# Binder mutations against a peptidase S24/S26A/S26B/S26C domain

The target was a peptidase S24/S26A/S26B/S26C domain-containing protein from Actinomycetes.

Target sequence: MRRLRAAFSGVRARVPRRVLVRGGSMAPTLQDGDVVLAWPRRRIRAGEVALVRWAARPEQLSVKRLALPDDGGWFALGDAALASTDSRTLGPAEALAVVTHRLWPRPGRIARR

Starting minibinder: QDYVSFVNNPLMNAFIPLAPPLIRFLRKLAGEDDDDDDEEDELLFRLVVRFQKAYGIEPPEPEQ

Structure prediction before any mutation:
């Protein structure tokens, strides 16, 4: 199984994107101004931080933590509950990419919860 | 109020697509059977950080 996937993996299959975070909804995990790695084609699991989009705001991407699968999407929450507008008011979010690491200013892995 | 924007740097945009296949190739040569995306992610993360530092690429445009 691994051999076939490795043999046929393309360059773009797992291309991460660098993303600038704005807002304080993920504090203390992420702060305004953090740059993170996002993986658009990764399997998405509960507890991960992800780029998400709500139907109410279709042109806006946000970074939130995925709590539970919900109605074909995810119930997504900011780690800073009091500073976050998220699924508690916007309903299910579509998860588009997994956010795995901070790159700057302090490089490090973002823990899953 | 919360939002994200994509960070674009021509050198990083050229480099990043090359790193995943290189990492997978090197792991295949080492004979690793990897079902754990976390290890691949960590290696890629470290490579990206080293590349940013080596070429003096600052995170997003502090055009200030």

All structures and effects described here were computed, and none was confirmed by experiment.

## Trial 1: G31Y+L44E

The predicted effect of G31Y+L44E was strongly negative, so the starting design remained the parent sequence. Binder G31, in a loop, had no consistent partner, whereas L44 in the second helix lay against target P16 and W39. The mutant could not be placed on the target with confidence. Putting a carboxylate against two largely nonpolar rings was the likelier problem, although the loop may also have needed the flexibility of glycine.

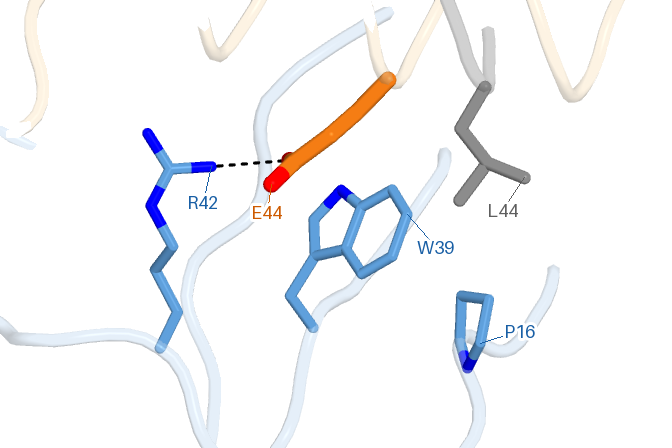
L44E beside target P16, W39 and R42, with the old side chain in gray, the new one in orange and target residues in blue. These views use one predicted model apiece and draw its polar contacts as dashes; the text counts only contacts that most of the models share.

## Trial 2: N9F

The N9F mutant was predicted to bind far more weakly and was dropped. Binder N9, in the loop between the strand and the first helix, only grazed target R18, and with phenylalanine there no reliable binding arrangement emerged. So faint a contact hardly explained the loss. Asparagine often stabilizes turns, and its role may have been to shape the binder itself.

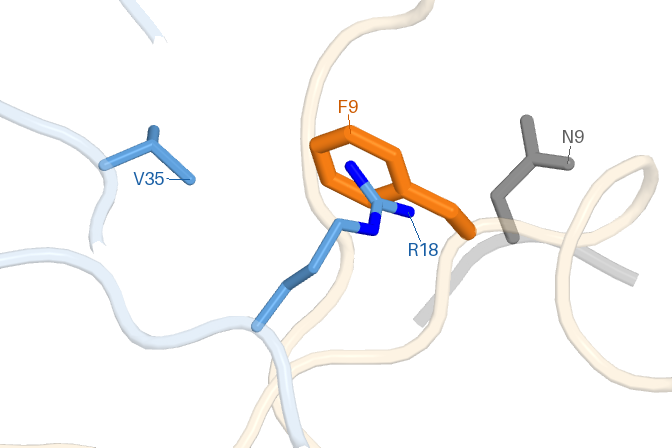
N9F, superimposed on the parent's pose, near target R18 and V35.

## Trial 3: P20L

P20L came out far ahead in the prediction and became the parent sequence. The proline, in the binder's first helix, had touched target P16, and leucine reached both P16 and W39. Elsewhere, binder E40 met target W39 and binder Q52 hydrogen-bonded to the backbone of target L103, while the links from binder D2 to target S62 and binder D38 to target R109 disappeared. Leucine plausibly helped by covering more nonpolar surface and by giving the helix the backbone NH that proline lacks.

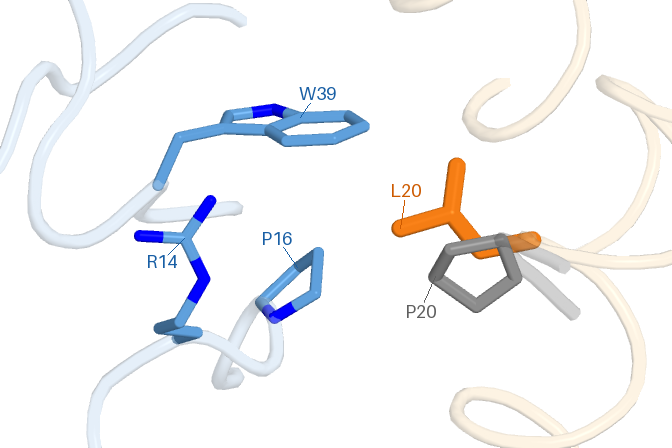
P20L with target R14, P16 and W39.

## Trial 4: S5I+L20Y

Predicted binding was essentially unchanged by S5I+L20Y, and neither mutation was kept. In the binder's strand, isoleucine preserved the serine's backbone hydrogen bond to target L20 and added packing against that residue. At binder position 20, tyrosine contacted target P16 and W39 just as leucine had. The extra bulk brought no net benefit, though opposing effects of the two mutations could have cancelled.

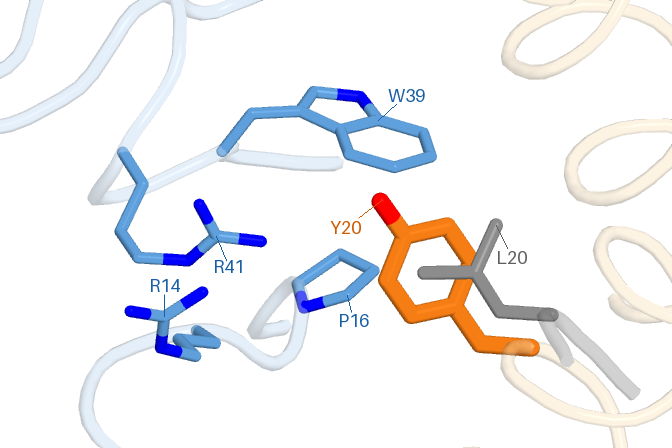
L20Y among target R14, P16, W39 and R41.

## Trial 5: Y3H+S5E

Y3H+S5E came out about level with the parent sequence in the prediction and was set aside. Histidine at binder position 3 kept the tyrosine's backbone hydrogen bond and packing with target R22. Glutamate at position 5 retained the backbone bond to target L20, leaned on that leucine and formed a salt bridge with target R22. Strand pairing runs through the main chain, which may explain the tolerance, but the added charge pair gave no evident gain in this combination.

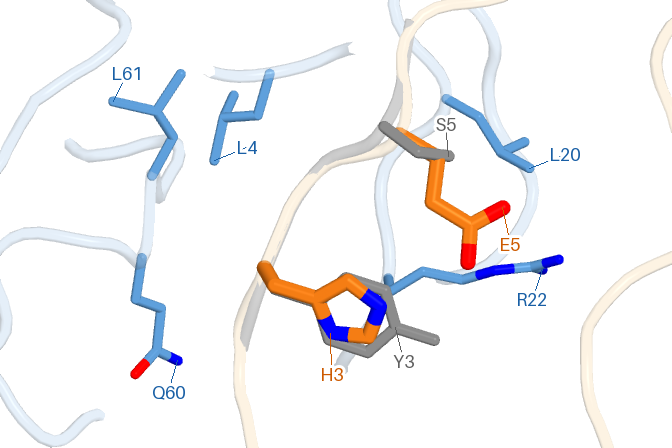
Y3H and S5E alongside target L20, R22, Q60 and L61.

## Trial 6: D38E

D38E had a roughly neutral predicted effect and was not adopted. The aspartate, in the binder's second helix, had formed a salt bridge with target R112, while the longer glutamate merely brushed target R109. That bridge was probably worth little, as is common when ion pairs must compete with water.

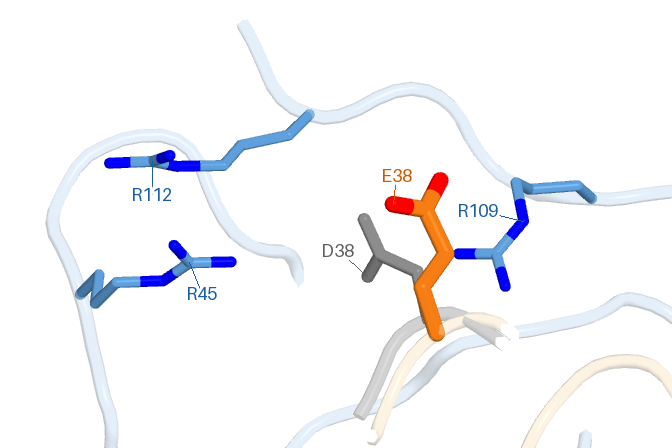
D38E near target R45, R109 and R112.

## Trial 7: F45V

With F45V, predicted binding was reduced, so the phenylalanine stayed. From the second helix, binder F45 had spanned target H101, L103, P107 and G108, but valine reached only H101 and L103. Among other shifts, binder L44 lost target P16 and binder E40 lost target W39. This patch seemed to need a broad side chain, and valine's modest helix propensity may have added to the cost.

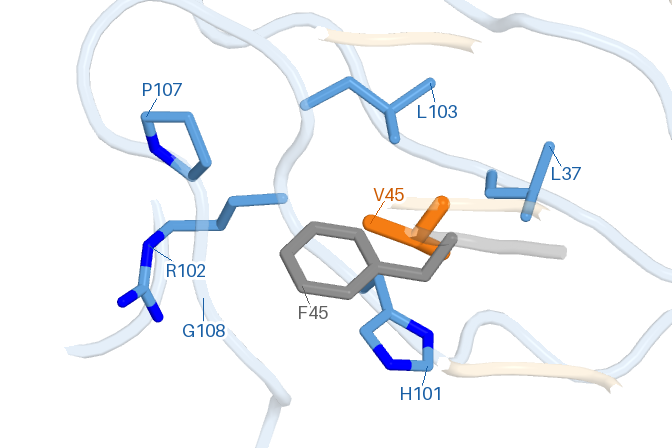
F45V facing target H101, L103, P107 and G108.

## Trial 8: V7L+D41E

The V7L+D41E mutant was predicted to bind more tightly, and both mutations entered the parent sequence. Just past the binder's strand, L7 kept the valine's backbone hydrogen bond to target R18 and its packing with target R18, L20 and V35, though not V19. In the second helix, E41 retained the contact with target W39 and the salt bridge to R42, and its longer chain also lay against R42 and T100.

Binder D2 gained a hydrogen bond to the backbone of target G24, and binder F6 picked up target G10 and V11. Either added methylene could have improved the fit, and the trial did not separate them.

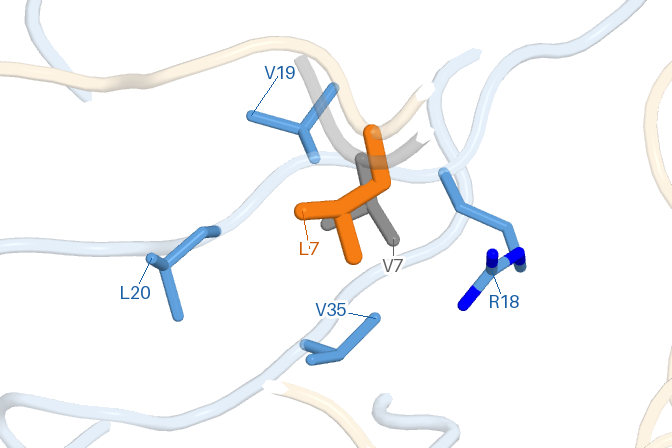
V7L with target R18, V19, L20 and V35.

## Trial 9: P17R+E41D

P17R+E41D left predicted binding about where it was, and the parent sequence stood. Arginine in the binder's first helix made fuller contact with target V15 than proline had. Returning binder position 41 to aspartate gave up the packing against target R42 and T100 but preserved the salt bridge and the W39 contact, while binder D37 and E40 also engaged R42. Either acid therefore appeared workable, unless the arginine was masking a loss.

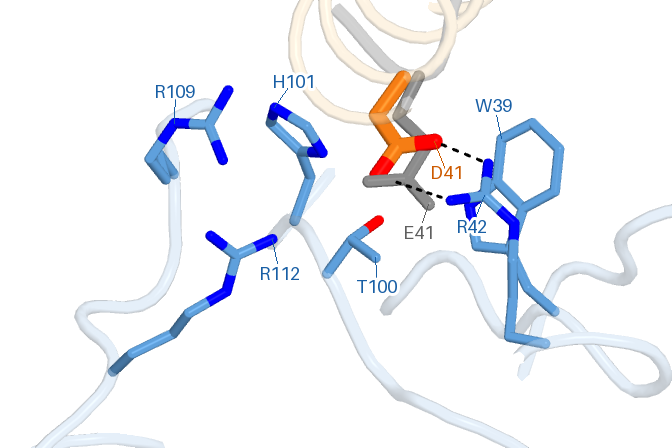
E41D surrounded by target W39, R42, T100 and H101.

## Trial 10: D37E

The prediction showed no appreciable change for D37E, which was not retained. Binder D37, in the second helix, only skimmed target R42, and glutamate made similarly marginal contact with R42 and R43. Although binder E58 gained a contact with target W104, position 37 itself looked too peripheral for the length of its acid to matter.

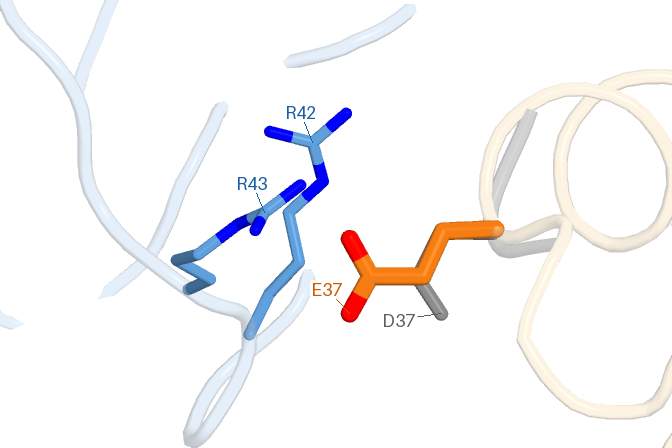
D37E next to target R42 and R43.

## Trial 11: N9W+M12Y

N9W+M12Y came out far behind in the prediction and was discarded. The local contacts did not explain this: binder position 9 still grazed target R18, and tyrosine in the first helix rested on R18 as methionine had. Farther away, binder P59 lost target V35 and W104, while binder I57 gained W104. As with N9F, an aromatic at position 9 accompanied a large loss, which cast suspicion on that loop without clearing M12Y.

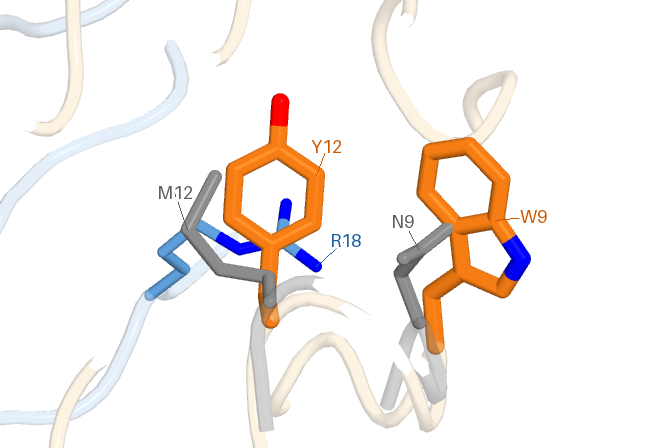
M12Y and N9W around target R18.

## Trial 12: L20V

For L20V the predicted effect was about neutral, and leucine was kept. Valine at binder position 20 held on to target P16 but no longer reached W39, and binder F6 lost target G10 and V11. Since the W39 contact proved dispensable here, the large gain from P20L may have owed more to removing proline from the helix than to reaching the tryptophan.

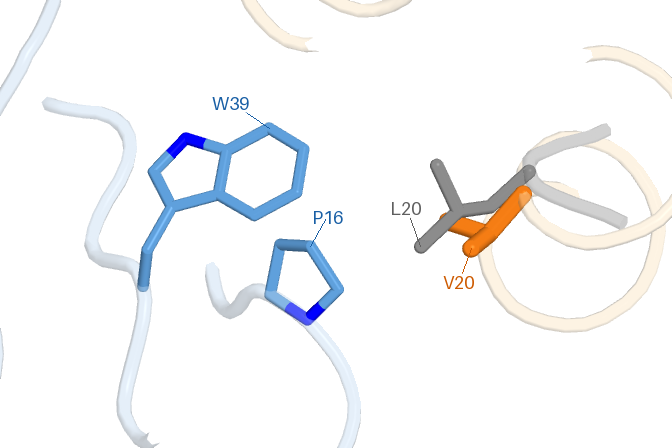
L20V beside target P16 and W39.

## Trial 13: Y3I+E41Y

Predicted binding was sharply reduced by Y3I+E41Y, and the pair was rejected. Isoleucine at binder position 3 lost both the backbone hydrogen bond and the packing with target R22, touching target Q60 instead, and binder D2 lost its backbone bond to Q60. Tyrosine at binder position 41 stayed on target W39 but gave up T100 and the salt bridge to R42. Strand pairing and charge pairing were thus disturbed together, and either could have accounted for the drop.

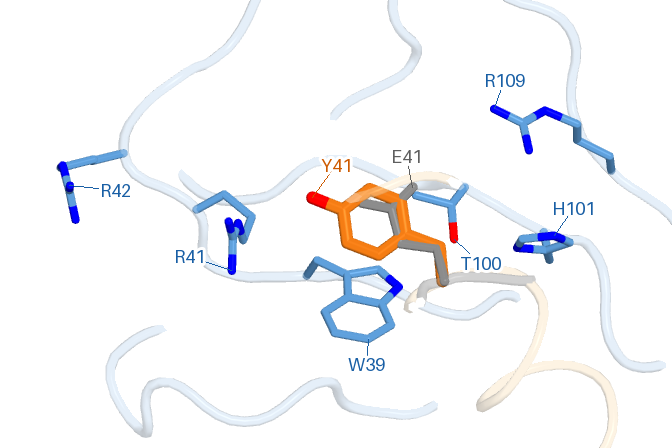
E41Y with target W39, R42, T100 and H101.

## Trial 14: D38Q+P62Q

The D38Q+P62Q mutant was predicted to bind about as tightly as the parent sequence and did not replace it. Binder D38, by then paired with target R42, became a neutral glutamine in only glancing contact with target R109. In the binder's tail, P62Q removed a contact with target G33. Both interactions appeared expendable, in keeping with the earlier tolerance of D38E.

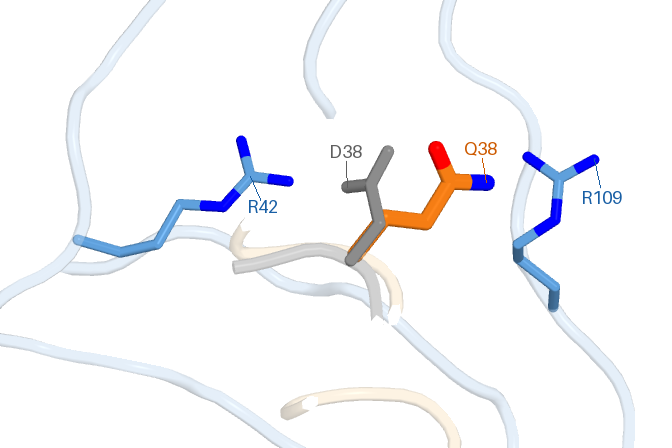
D38Q near target R42 and R109.

## Trial 15: L20F

L20F had a negative predicted effect and was not carried forward. Phenylalanine at this binder position met the same target residues as leucine, P16 and W39, so the contacts offered no explanation. A rigid ring may have fitted less comfortably than an aliphatic chain. Tyrosine had been tolerated alongside S5I in an earlier parent sequence, however, so aromatics were not uniformly penalized.

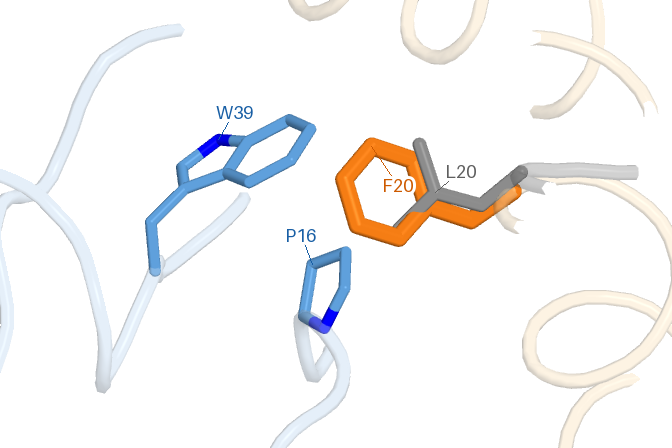
L20F against target P16 and W39.

## Trial 16: I16L

After I16L, predicted binding was effectively unchanged, and the isoleucine remained. Binder I16, in the first helix, had sat against target P16, which leucine scarcely reached, and binder F6 also lost target V11. Close packing here seemed unnecessary, at least with a replacement that was equally hydrophobic and well suited to a helix.

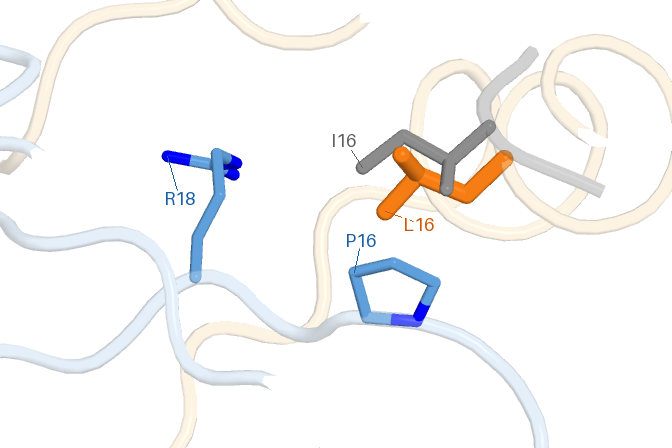
I16L with target P16 and R18.

## Trial 17: D2E+F45Q

D2E+F45Q came out behind in the prediction, leaving the parent sequence in place. Glutamate at binder position 2 kept the interactions with target S25, Q60 and K64 but lost the hydrogen bond to the backbone of G24. Glutamine at position 45 contacted target H101 and L103 without reaching P107 or G108, although binder V49 gained L103. F45V had lost the same two partners, which pointed toward the missing ring, but a cost from D2E could not be excluded.

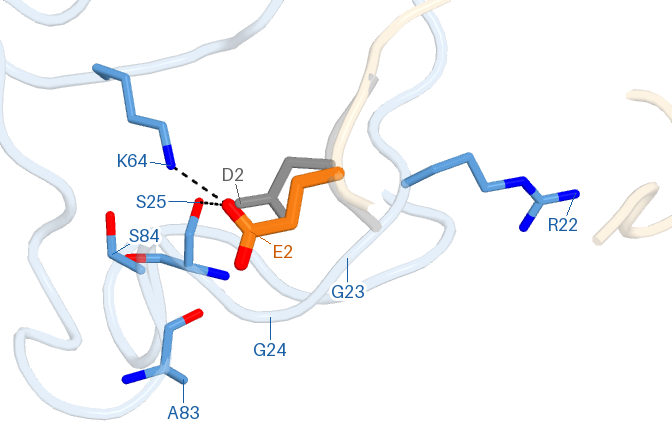
D2E among target G24, S25 and K64.

## Trial 18: I16T+E40K

The I16T+E40K mutant was predicted to bind much more weakly and went no further. Threonine at binder position 16 still touched target P16, and lysine at position 40 lost only the glutamate's slight contact with target W39. These changes were too small to explain the result. Threonine may have weakened the first helix or its hydrophobic face, or lysine may have made the acidic second helix less attractive to an arginine-rich target.

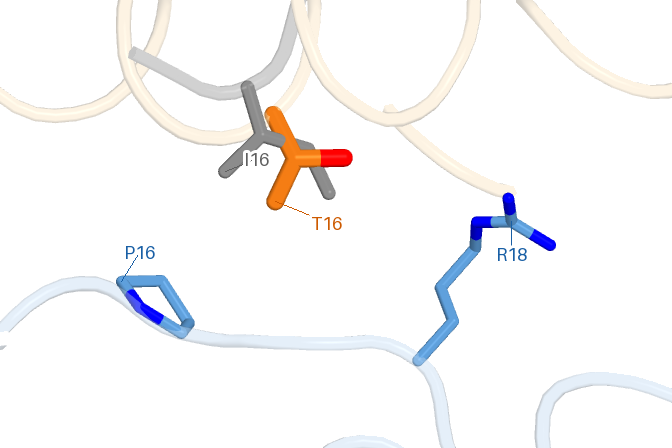
I16T beside target P16 and R18.

## Trial 19: S5E+P59K

Predicted binding was improved by S5E+P59K, and both mutations were kept. Binder E5 preserved the backbone bond to target L20, added packing there and formed a salt bridge with target R22. In the binder's tail, K59 kept the proline's contact with target W104 but released V35. Binder Q52 and the backbone of I57 gained hydrogen bonds to target R18, and binder E58 met W104, while binder F6 lost target G10 and V11.

S5E had made the same salt bridge without net benefit when paired with Y3H. A rearranged tail was therefore a plausible contributor, but neither mutation was tested alone.

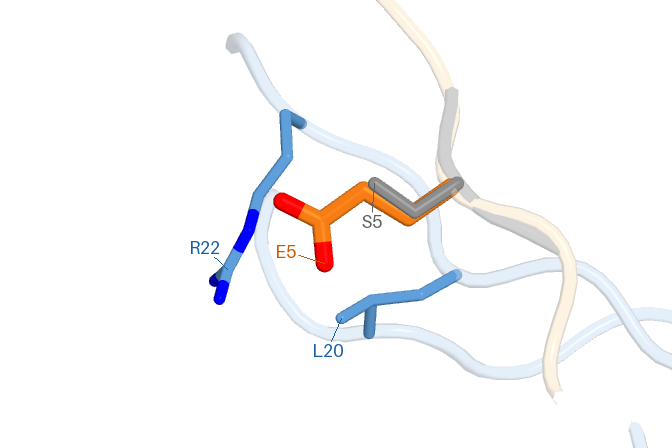
S5E with target L20 and R22.

## The design carrying S5E+V7L+P20L+D41E+P59K

The best design overall combined the mutations from trials 3, 8 and 19. It came out far ahead of the starting design in the prediction, with a confidently modelled interface.

Final sequence: QDYVEFLNNPLMNAFIPLALPLIRFLRKLAGEDDDDDDEEEELLFRLVVRFQKAYGIEKPEPEQ

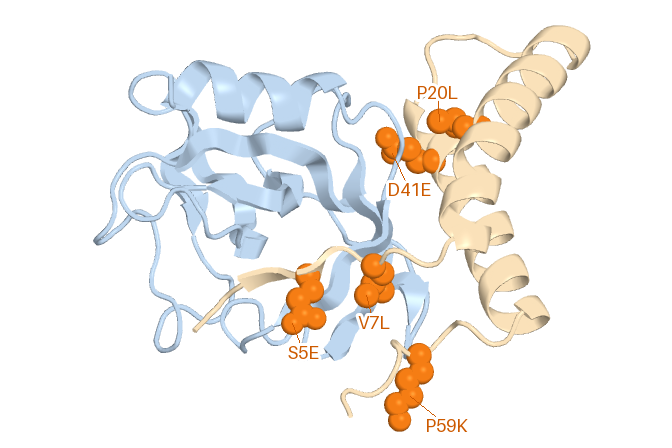
The whole final complex, with the target in pale blue, the binder in pale orange and side chains that differ from the start as orange spheres.

## What the predictions favored

The predictions favored a binder whose residues 3 to 7 paired through their backbone with target R18, L20, R22 and L61. Hydrophobic side chains at binder positions 4, 6 and 7 covered the adjoining surface, and binder D2 linked target G24, S25 and K64. Position 5 accepted varied side chains, with glutamate complementing target R22.

On the helices, the preference was for an aliphatic residue such as leucine or valine at binder position 20, with hydrophobic residues at 16 and 44, together covering target P16 and W39. Phenylalanine at binder position 45 reached from target H101 and L103 across to P107 and G108. An acid at binder position 41 suited target R42, whereas positions 37 and 38 were forgiving. The tail of the best design lay against target W104.

The single mutations argued against proline or phenylalanine at binder position 20, phenylalanine at 9 and a small side chain at 45. Less certainly, because they came from paired mutations, the predictions also disfavored a charge at 44, a polar residue at 16 or 45, isoleucine at 3, tryptophan at 9 with tyrosine at 12, and loss of the acids at 40 and 41.